The target is the dATP/dGTP diphosphohydrolase MazZ domain-containing protein, and the binder is a helical minibinder of 79 residues.

Target sequence: MKQEFYDLAKKIADWHTVTFKDADKAGQLLKLDEEFDEWRAETADPEKQITELADCFIVAAALWFRFEAAIGMFTCKAIVKHCADADGELYDAIQKKMTINFNRSWKKQANGSYHH
Starting binder sequence: MKKVSIEEIKSLLREALENPDKDNFRKLGKAFDNNSDRPVAISRRILYFAAEFFSEDDEEFKKDLKAFLKELLEILERA

Predicted complex (target, then binder):
């Protein structure tokens, strides 16, 4: 797996730790299964399929680096391998989703200190 | 009522660890789909994914898959 995907997965897990303090491994595993079901239900639209796999990668990244689960490592690597001919599109899809997530977290902190 | 027992799943996991191939991963996925016990991990979907992308020539993939299967077997052994 290319280094840029390793770095991205670590960054996702750091974000997940700060954003979802009460999340646990069992809940994240259920979420991964849900995201795979959404991917399997997707039509033959390649862009939508990559978008669903990007969601799977984000969930699996937290399993890998926050919850130290081998399934998270395997899932991230398997997704990148599956998209080998379109890994640029996969990376861009993950980055787009994470840009929204990072901005949302930053906005909440700015609003949360409204009184001070 | 369960259709596939945890002991059957453990047996299939040991077989897949010894003989990693597409058929063994599909058997595992199907076994997890037919087990209603709460402790059985959601990894059933990832096992179908592993079967889809399995290649005998990819030693890194096999190593990572074995690490995942060992972790799952350890969880079930404690149950």
């Amino acid at each position: 797996m290319k280094q840029e995907f390793y770095d991205l997965a670590k960054k996702i897990a750091d974000w997940h730790t700060v954003t979802f303090k009460d999340a646990d491994k069992a809940g994240q595993l259920l979420k991964l299964d849900e995201e795979f079901d959404e991917w399997r239900a997707e039509t033959a639209d390649p862009e939508k399929q990559i978008t669903e796999l990007a969601d799977c990668f984000i969930v699996a990244a937290a399993l890998w680096f926050r919850f130290e689960a081998a399934i998270g490592m395997f899932t991230c690597k398997a997704i990148v391998k599956h998209c080998a001919d379109a890994d640029g599109e996969l990376y861009d899809a993950i980055q787009k989703k994470m840009t929204i997530n990072f901005n949302r977290s930053w906005k909440k902190q700015a609003n949360g200190s409204y009184h001070h | 009522m369960k259709k596939v027992s945890i002991e059957e799943i453990k047996s299939l996991l040991r077989e897949a660890l010894e003989n990693p191939d597409k058929d063994n991963f599909r058997k595992l996925g199907k076994a997890f789909d037919n087990n209603s016990d709460r402790p059985v991990a959601i990894s059933r979907r990832i096992l179908y994914f592993a079967a889809e992308f399995f290649s005998e020539d990819d030693e890194e993939f096999k190593k990572d898959l074995k690490a995942f299967l060992k972790e799952l077997l350890e969880i079930l052994e404690r149950a």

Every structure and every outcome described here is computed by a model; none of it has been measured in a laboratory.

The starting design lays its third and fourth helices across a helical face of the target. In the middle, binder Ile46, Phe49, Ala50, Phe61, Leu65 and Phe68 cover a greasy patch built around target Phe36, Ile71 and Phe74. On one side, binder Arg45 pairs with the acids Asp33 and Asp37 of the target. On the other, binder Asp58, Glu60 and Asp64 pair with the target's Lys77 and Lys81. Near the end of helix 4, binder Glu71 hydrogen-bonds to the backbone of target Ala70. This design is the first parent, and each new design is compared with the parent of the moment.

Thinking about p.Ile46Arg + p.Phe53Trp + p.Glu71Val for the binder: worth it? Probably not; binding is predicted to fall by a large margin, and the parent stays. In the parent, Ile46 on helix 3 nestles among target Phe36, Ile71, Phe74 and Thr75, Phe53 lies against His82, and Glu71 holds the backbone of Ala70. The new design cannot be placed reliably, so its contacts can't be read. A charged Arg46 in that greasy pocket is a likely problem, but the three swaps come together and none can be blamed alone.

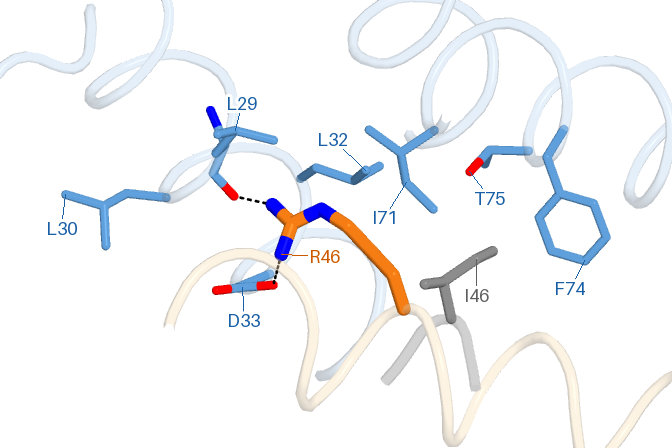
Close-up of p.Ile46Arg, with the old side chain in gray, the new one in orange and target residues, including Leu32, Ile71, Phe74 and Thr75, in blue. In every panel, a dashed line is a polar contact in that particular model; some don't hold up in repeat predictions, and the text doesn't count them.

I'd be much obliged if you could tell me whether p.Leu65Gln improves the affinity of this binder for the target. No, predicted affinity holds about steady, and the parent is kept. Residue 65 sits on helix 4, facing target Phe74. Leu65 rests on that ring, and Gln65 still does. Gln is polar but similar in length, which may be why the exchange costs so little.

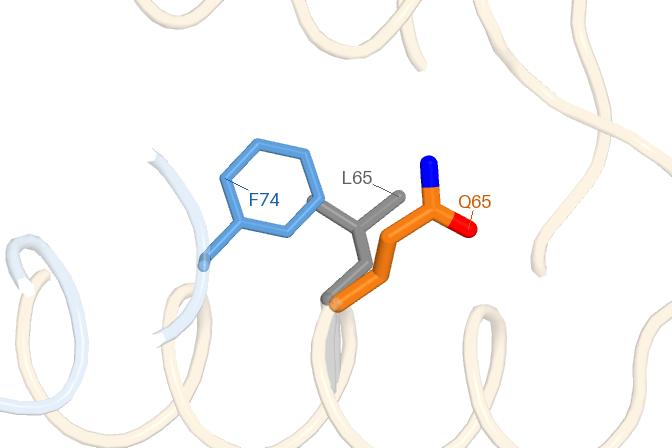
Close-up of p.Leu65Gln beside target Phe74.

Would you keep the p.Ile42Val + p.Asp64Glu + p.Ala67Ser variant or drop it? Drop it; binding is predicted to suffer, and the parent stands. Ile42, at the start of helix 3, touches target Leu32 and Asp33. On helix 4, Asp64 pairs with Lys77 and lies along Met73, while Ala67 only grazes Ala70 and Met73. All three swaps are mild on paper: a slightly smaller greasy chain, a longer acid, a small polar group. The new design has no trustworthy placement, so the contacts don't show which swap does the harm.

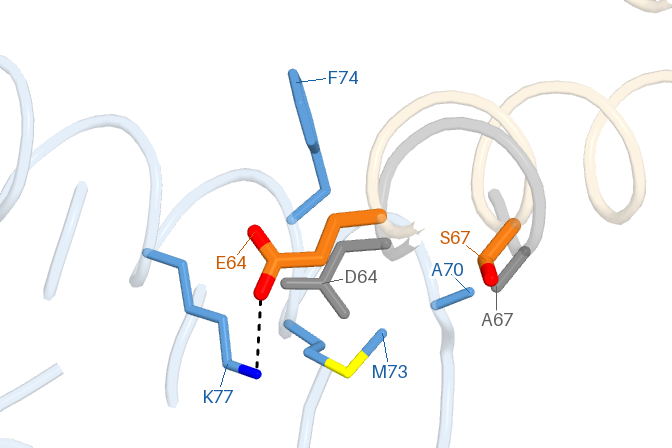
Close-up of p.Asp64Glu and p.Ala67Ser near target Ala70, Met73, Phe74 and Lys77.

I would like to ask, if you don't mind, whether p.Arg45Tyr is bad news for the binding of the binder. No, it's good news: a large gain is predicted, and this design becomes the parent. Arg45, on helix 3, pairs with target Asp33 and Asp37 and leans on Phe36, but it also sits close to Arg40, a like charge. Tyr45 gives up the salt bridges, keeps Phe36, adds Trp39 and Arg40, and hydrogen-bonds to Asp37. Binder Arg38 and Arg44 now pair with Asp37, and Ser43 meets Phe36, while Asp58 loses its pairing with Lys81. A likely reason for the gain is that an aromatic ring suits Phe36 and Trp39 without setting a positive charge beside Arg40.

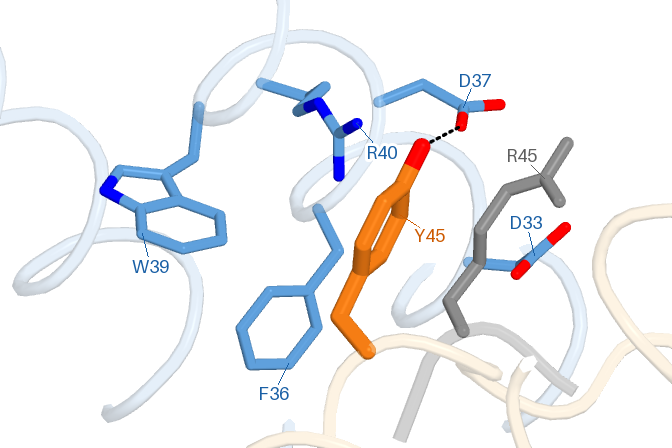
Close-up of p.Arg45Tyr among target Asp33, Phe36, Asp37, Trp39 and Arg40.

With p.Glu71Asp, is binding to the target tightened or loosened? Seemingly neither; the prediction is about level, and the parent remains. In this parent, Glu71 near the end of helix 4 pairs with target Lys25, hydrogen-bonds to the backbone of Ala70 and Ile71, and touches Ala69. Asp71 keeps the pairing and the hydrogen bonds and loses only the touch on Ala69. The shorter acid carries the same charge, which probably explains the tie.

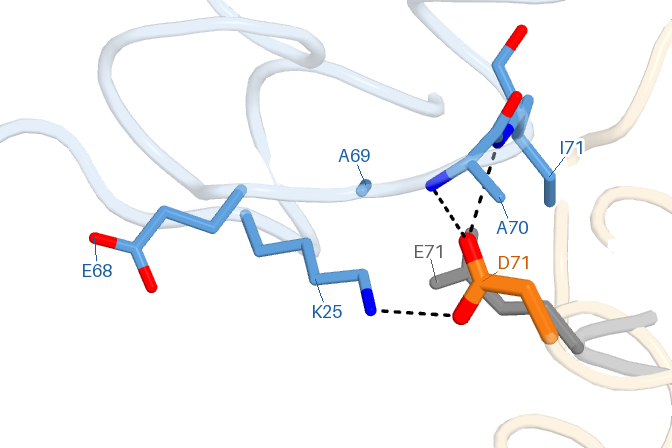
Close-up of p.Glu71Asp near target Lys25, Glu68, Ala69, Ala70 and Ile71.

Does p.Glu71Lys confer improved recognition of the target? No, recognition is predicted to worsen greatly, so the parent keeps Glu71. The same spot that pairs with Lys25 now carries a positive charge. The model finds no dependable placement for this design, so the new contacts are unknown. As the only swap made, it is answerable for the drop, and the probable reason is that Lys71 would repel Lys25 where an acid attracts it.

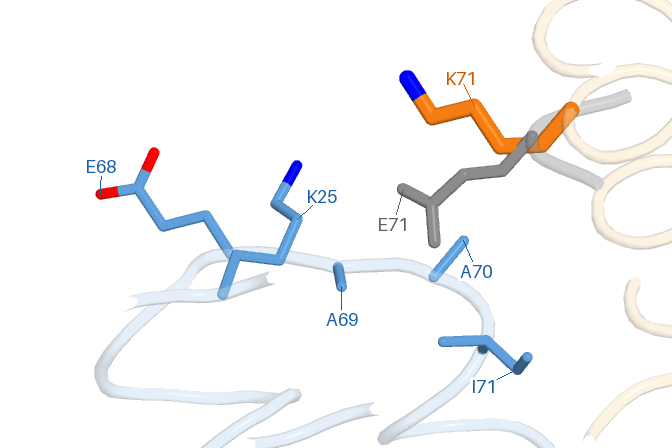
Close-up of p.Glu71Lys near target Lys25, Glu68, Ala69, Ala70 and Ile71.

Thinking about p.Phe49Asp + p.Asp64Gly + p.Ala67Val: worth it? Probably not; a large loss of binding is predicted, and the parent is unchanged. Phe49 sits mid-helix 3, filling a hollow lined by target Phe36, Trp39, Ala78 and His82. Asp64 pairs with Lys77, and Ala67 skims Ala70 and Met73. The new design isn't placed with any certainty. An acid in place of a buried aromatic ring, plus the loss of an acid facing Lys77, could each hurt, but the combination doesn't separate them.

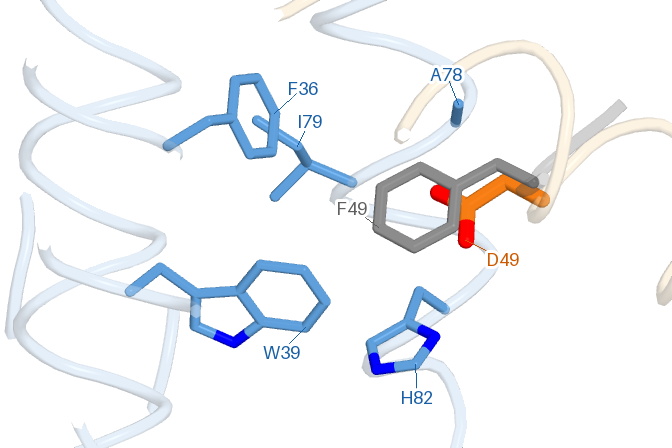
Close-up of p.Phe49Asp near target Phe36, Trp39, Ala78, Ile79 and His82, with the variant laid onto the earlier design's pose.

I'd be much obliged if you could tell me whether p.Ile42Ala improves the affinity of this binder for the target. Yes, affinity is predicted to improve plainly, and this design is the new parent. Since Tyr45 came in, Ile42 has only brushed target Leu29, Asp33 and Ile71. Ala42 settles on Leu32 and Asp33, and its backbone hydrogen-bonds to Asp33. Nearby, Ala41 gains Asp33 and Ile46 gains Ile71, while Arg38 loses its pairing with Asp33, Ala41 leaves Leu30 and Ser43 leaves Phe36. The smaller side chain may simply let the start of helix 3 sit closer.

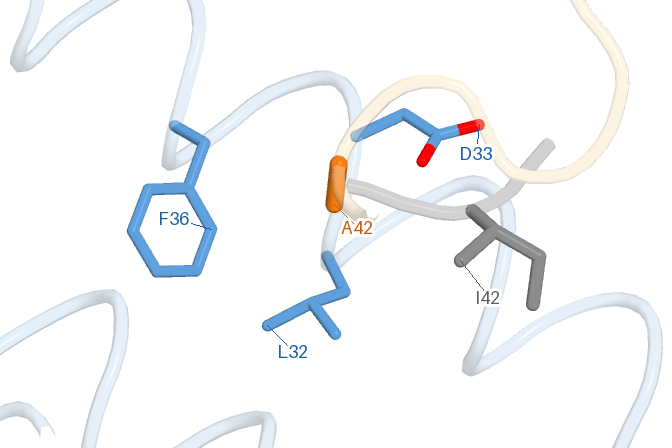
Close-up of p.Ile42Ala near target Leu32, Asp33 and Phe36, with the old binder laid onto the new pose.

Would you keep the p.Ala67Ile variant or drop it? Drop it; binding is predicted to weaken, and the parent holds. Ala67, on helix 4, lightly meets target Ala70 and Met73. Ile67 makes fuller contact with Met73, yet Glu71, one turn further along, loses its salt bridge with Lys25. Perhaps the extra bulk shifts the helix enough to cost more than the new greasy contact returns.

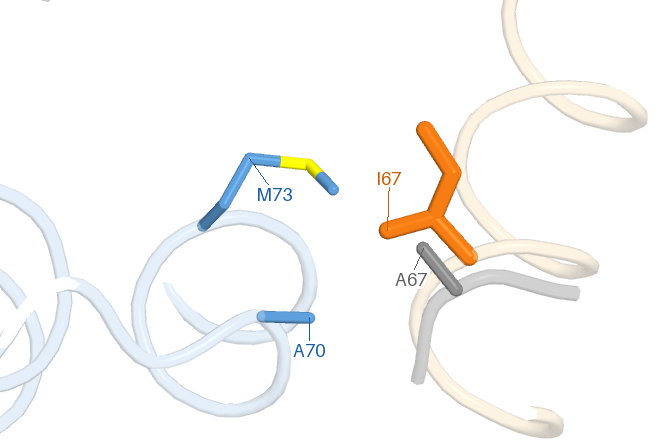
Close-up of p.Ala67Ile near target Ala70 and Met73.

I would like to ask, if you don't mind, whether p.Arg38Lys + p.Ala42Glu + p.Glu71Tyr is bad news for the binding of the binder. Yes, it's bad news: a large drop is predicted, and the parent stays. Arg38, in the loop before helix 3, lies at the edge of target Asp37. Ala42 sits against Leu32 and Asp33, and Glu71 pairs with Lys25. The new design has no pose to rely on. Glu42 would bring an acid up to Asp33, and Tyr71 has no charge to offer Lys25, so either may contribute; the blame can't be divided.

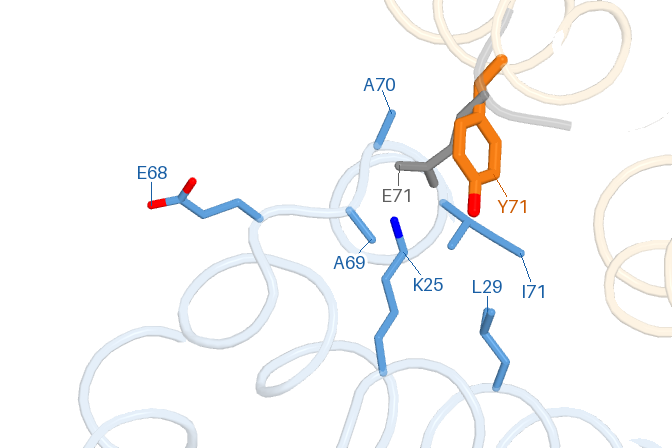
Close-up of p.Glu71Tyr near target Lys25, Leu29, Ala69, Ala70 and Ile71.

With p.Gly29Ala + p.Arg38Pro + p.Tyr48Ile, is binding to the target tightened or loosened? Tightened, by the look of the prediction, and plainly so; all three swaps pass into the parent. Residue 29 is on helix 2 and residue 48 on helix 3, and neither has a lasting contact with the target before or after. Arg38 only grazes Asp37, and Pro38 lets go of it. Elsewhere Val40 reaches Leu29 and Glu71 touches Ile71, while Ile46 leaves Ile71. These small shifts don't explain the gain, and no single swap can claim it.

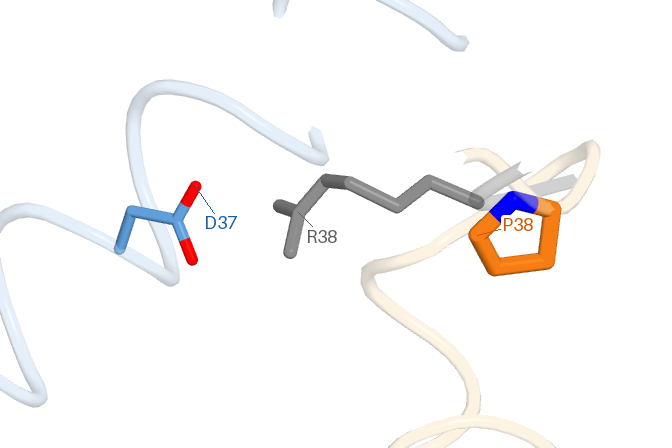
Close-up of p.Arg38Pro near target Asp37.

Does p.Glu77Lys confer improved recognition of the target? No; recognition is predicted to be about the same, and the parent is kept. Binder residue 77, near the tail end of helix 4, has no steady contact with the target as Glu or as Lys. The one change is distant: Ala41 no longer rests on Asp33. A reversed charge that meets nothing probably has little to say.

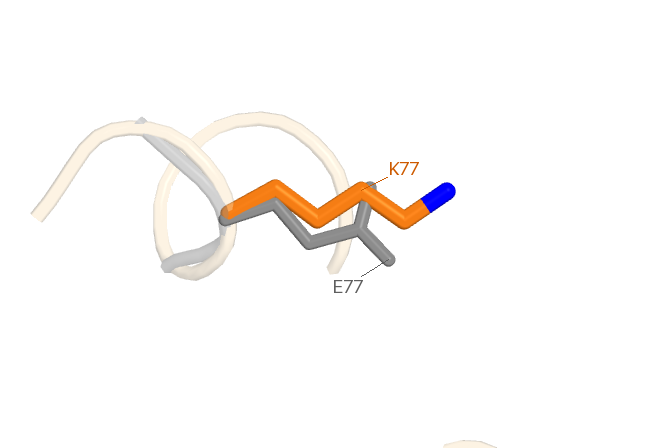
Close-up of p.Glu77Lys, with no target residue close enough to be drawn.

Thinking about p.Phe53Ile for the binder: worth it? Not for binding; no real change is predicted, and the parent stays. Phe53, towards the end of helix 3, covers target Lys81 and His82. Ile53 keeps Lys81, swaps His82 for Ala78, and leaves neighbouring Phe49 touching the target's Leu53 and Ile79. Both side chains are greasy, so one plausibly stands in for the other.

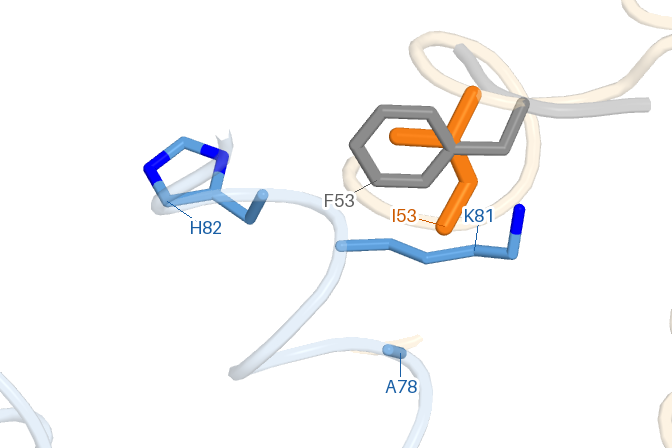
Close-up of p.Phe53Ile near target Ala78, Lys81 and His82.

I'd be much obliged if you could tell me whether p.Ala41Asn improves the affinity of this binder for the target. No, affinity is predicted to be steady, and the parent keeps Ala41. This residue opens helix 3 beside target Asp33, where its backbone makes a hydrogen bond. Asn41 retains that bond but loses the side chain's contact with Asp33. Since the bond comes from the backbone, it probably depends little on the side chain.

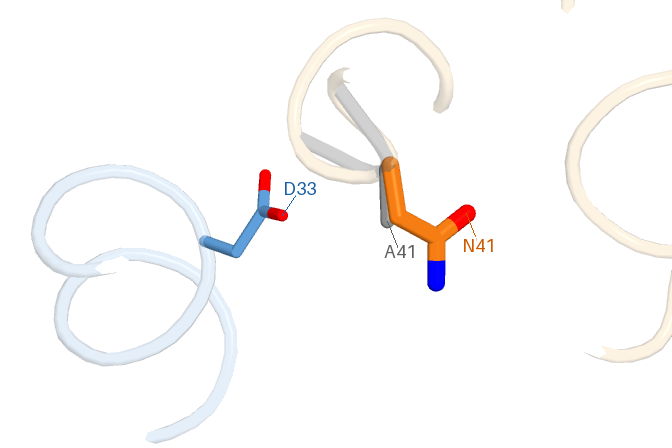
Close-up of p.Ala41Asn near target Asp33.

Would you keep the p.Val40Leu variant or drop it? Either way; predicted binding hardly shifts, so the parent is retained. Val40, in the loop leading into helix 3, touches target Leu29 and Ile71. Leu40 holds Leu29 but gives up Ile71, which Ile46 picks up instead, while Glu71 loses its touch there. One greasy side chain replaces another, and the small trades seem to cancel.

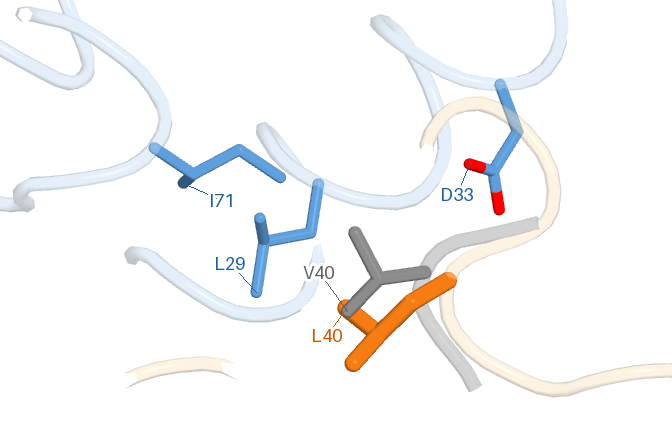
Close-up of p.Val40Leu near target Leu29, Asp33 and Ile71.

I would like to ask, if you don't mind, whether p.Glu60Leu + p.Leu65Arg + p.Ile75Val is bad news for the binding of the binder. Yes, it's bad news: a large loss is predicted, and the parent is unchanged. All three residues lie on helix 4. Glu60 pairs with target Lys77; Leu60 still lies against it, but without the salt bridge. Leu65 rests on Phe74, whereas Arg65 hardly meets it. Ile75 skims Leu29 and Ile71, and Val75 reaches neither. Ile46 gains Leu32 and Phe49 gains Ile79, but Val40 leaves Leu29, Ala41 leaves Asp33 and Ala42 leaves Leu32. The lost charge pairing is a reasonable suspect, though the swaps aren't tested apart.

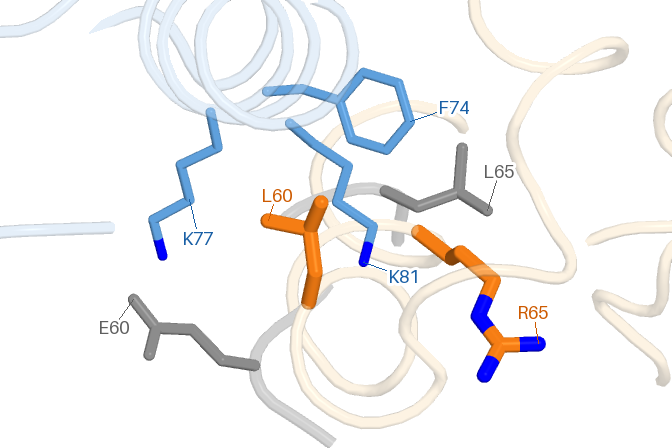
Close-up of p.Glu60Leu and p.Leu65Arg near target Phe74, Lys77 and Lys81, with the old binder laid onto the new pose.

The best design overall is therefore the parent carrying p.Gly29Ala + p.Arg38Pro + p.Ile42Ala + p.Arg45Tyr + p.Tyr48Ile, predicted to bind far better than the starting design.

Final binder sequence: MKKVSIEEIKSLLREALENPDKDNFRKLAKAFDNNSDPPVAASRYILIFAAEFFSEDDEEFKKDLKAFLKELLEILERA

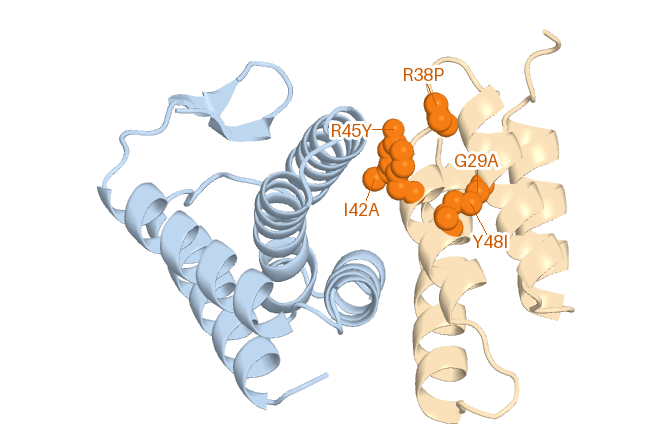
The whole final complex, with the target in pale blue, the binder in pale orange and the side chains that differ from the start as orange spheres.

So what does this target want from a binder? The predictions favor a greasy core on helices 3 and 4, where Ile46, Phe49, Ala50, Phe61, Leu65 and Phe68 cover target Phe36, Ile71 and Phe74. Designs with a charge at 46, 49 or 65 all fare far worse, though always alongside other swaps; an uncharged polar Gln at 65 is tolerated. Position 45 favors Tyr over Arg, beside Phe36, Trp39 and Asp37. Position 42 favors a small Ala against Leu32 and Asp33.

At 71 the predictions favor an acid, Glu or Asp, to meet Lys25 and the backbone of Ala70 and Ile71; Lys is clearly poor there, and Val and Tyr appear only in failing combinations. Acids at 60 and 64 suit Lys77, though no single swap tests them. Position 67 favors a small Ala over bulky Ile. Positions 40 and 53 accept a change of greasy side chain, 41 accepts Asn, and 77 seems indifferent. The benefit of the trio at 29, 38 and 48 is best treated as a package, its cause still open.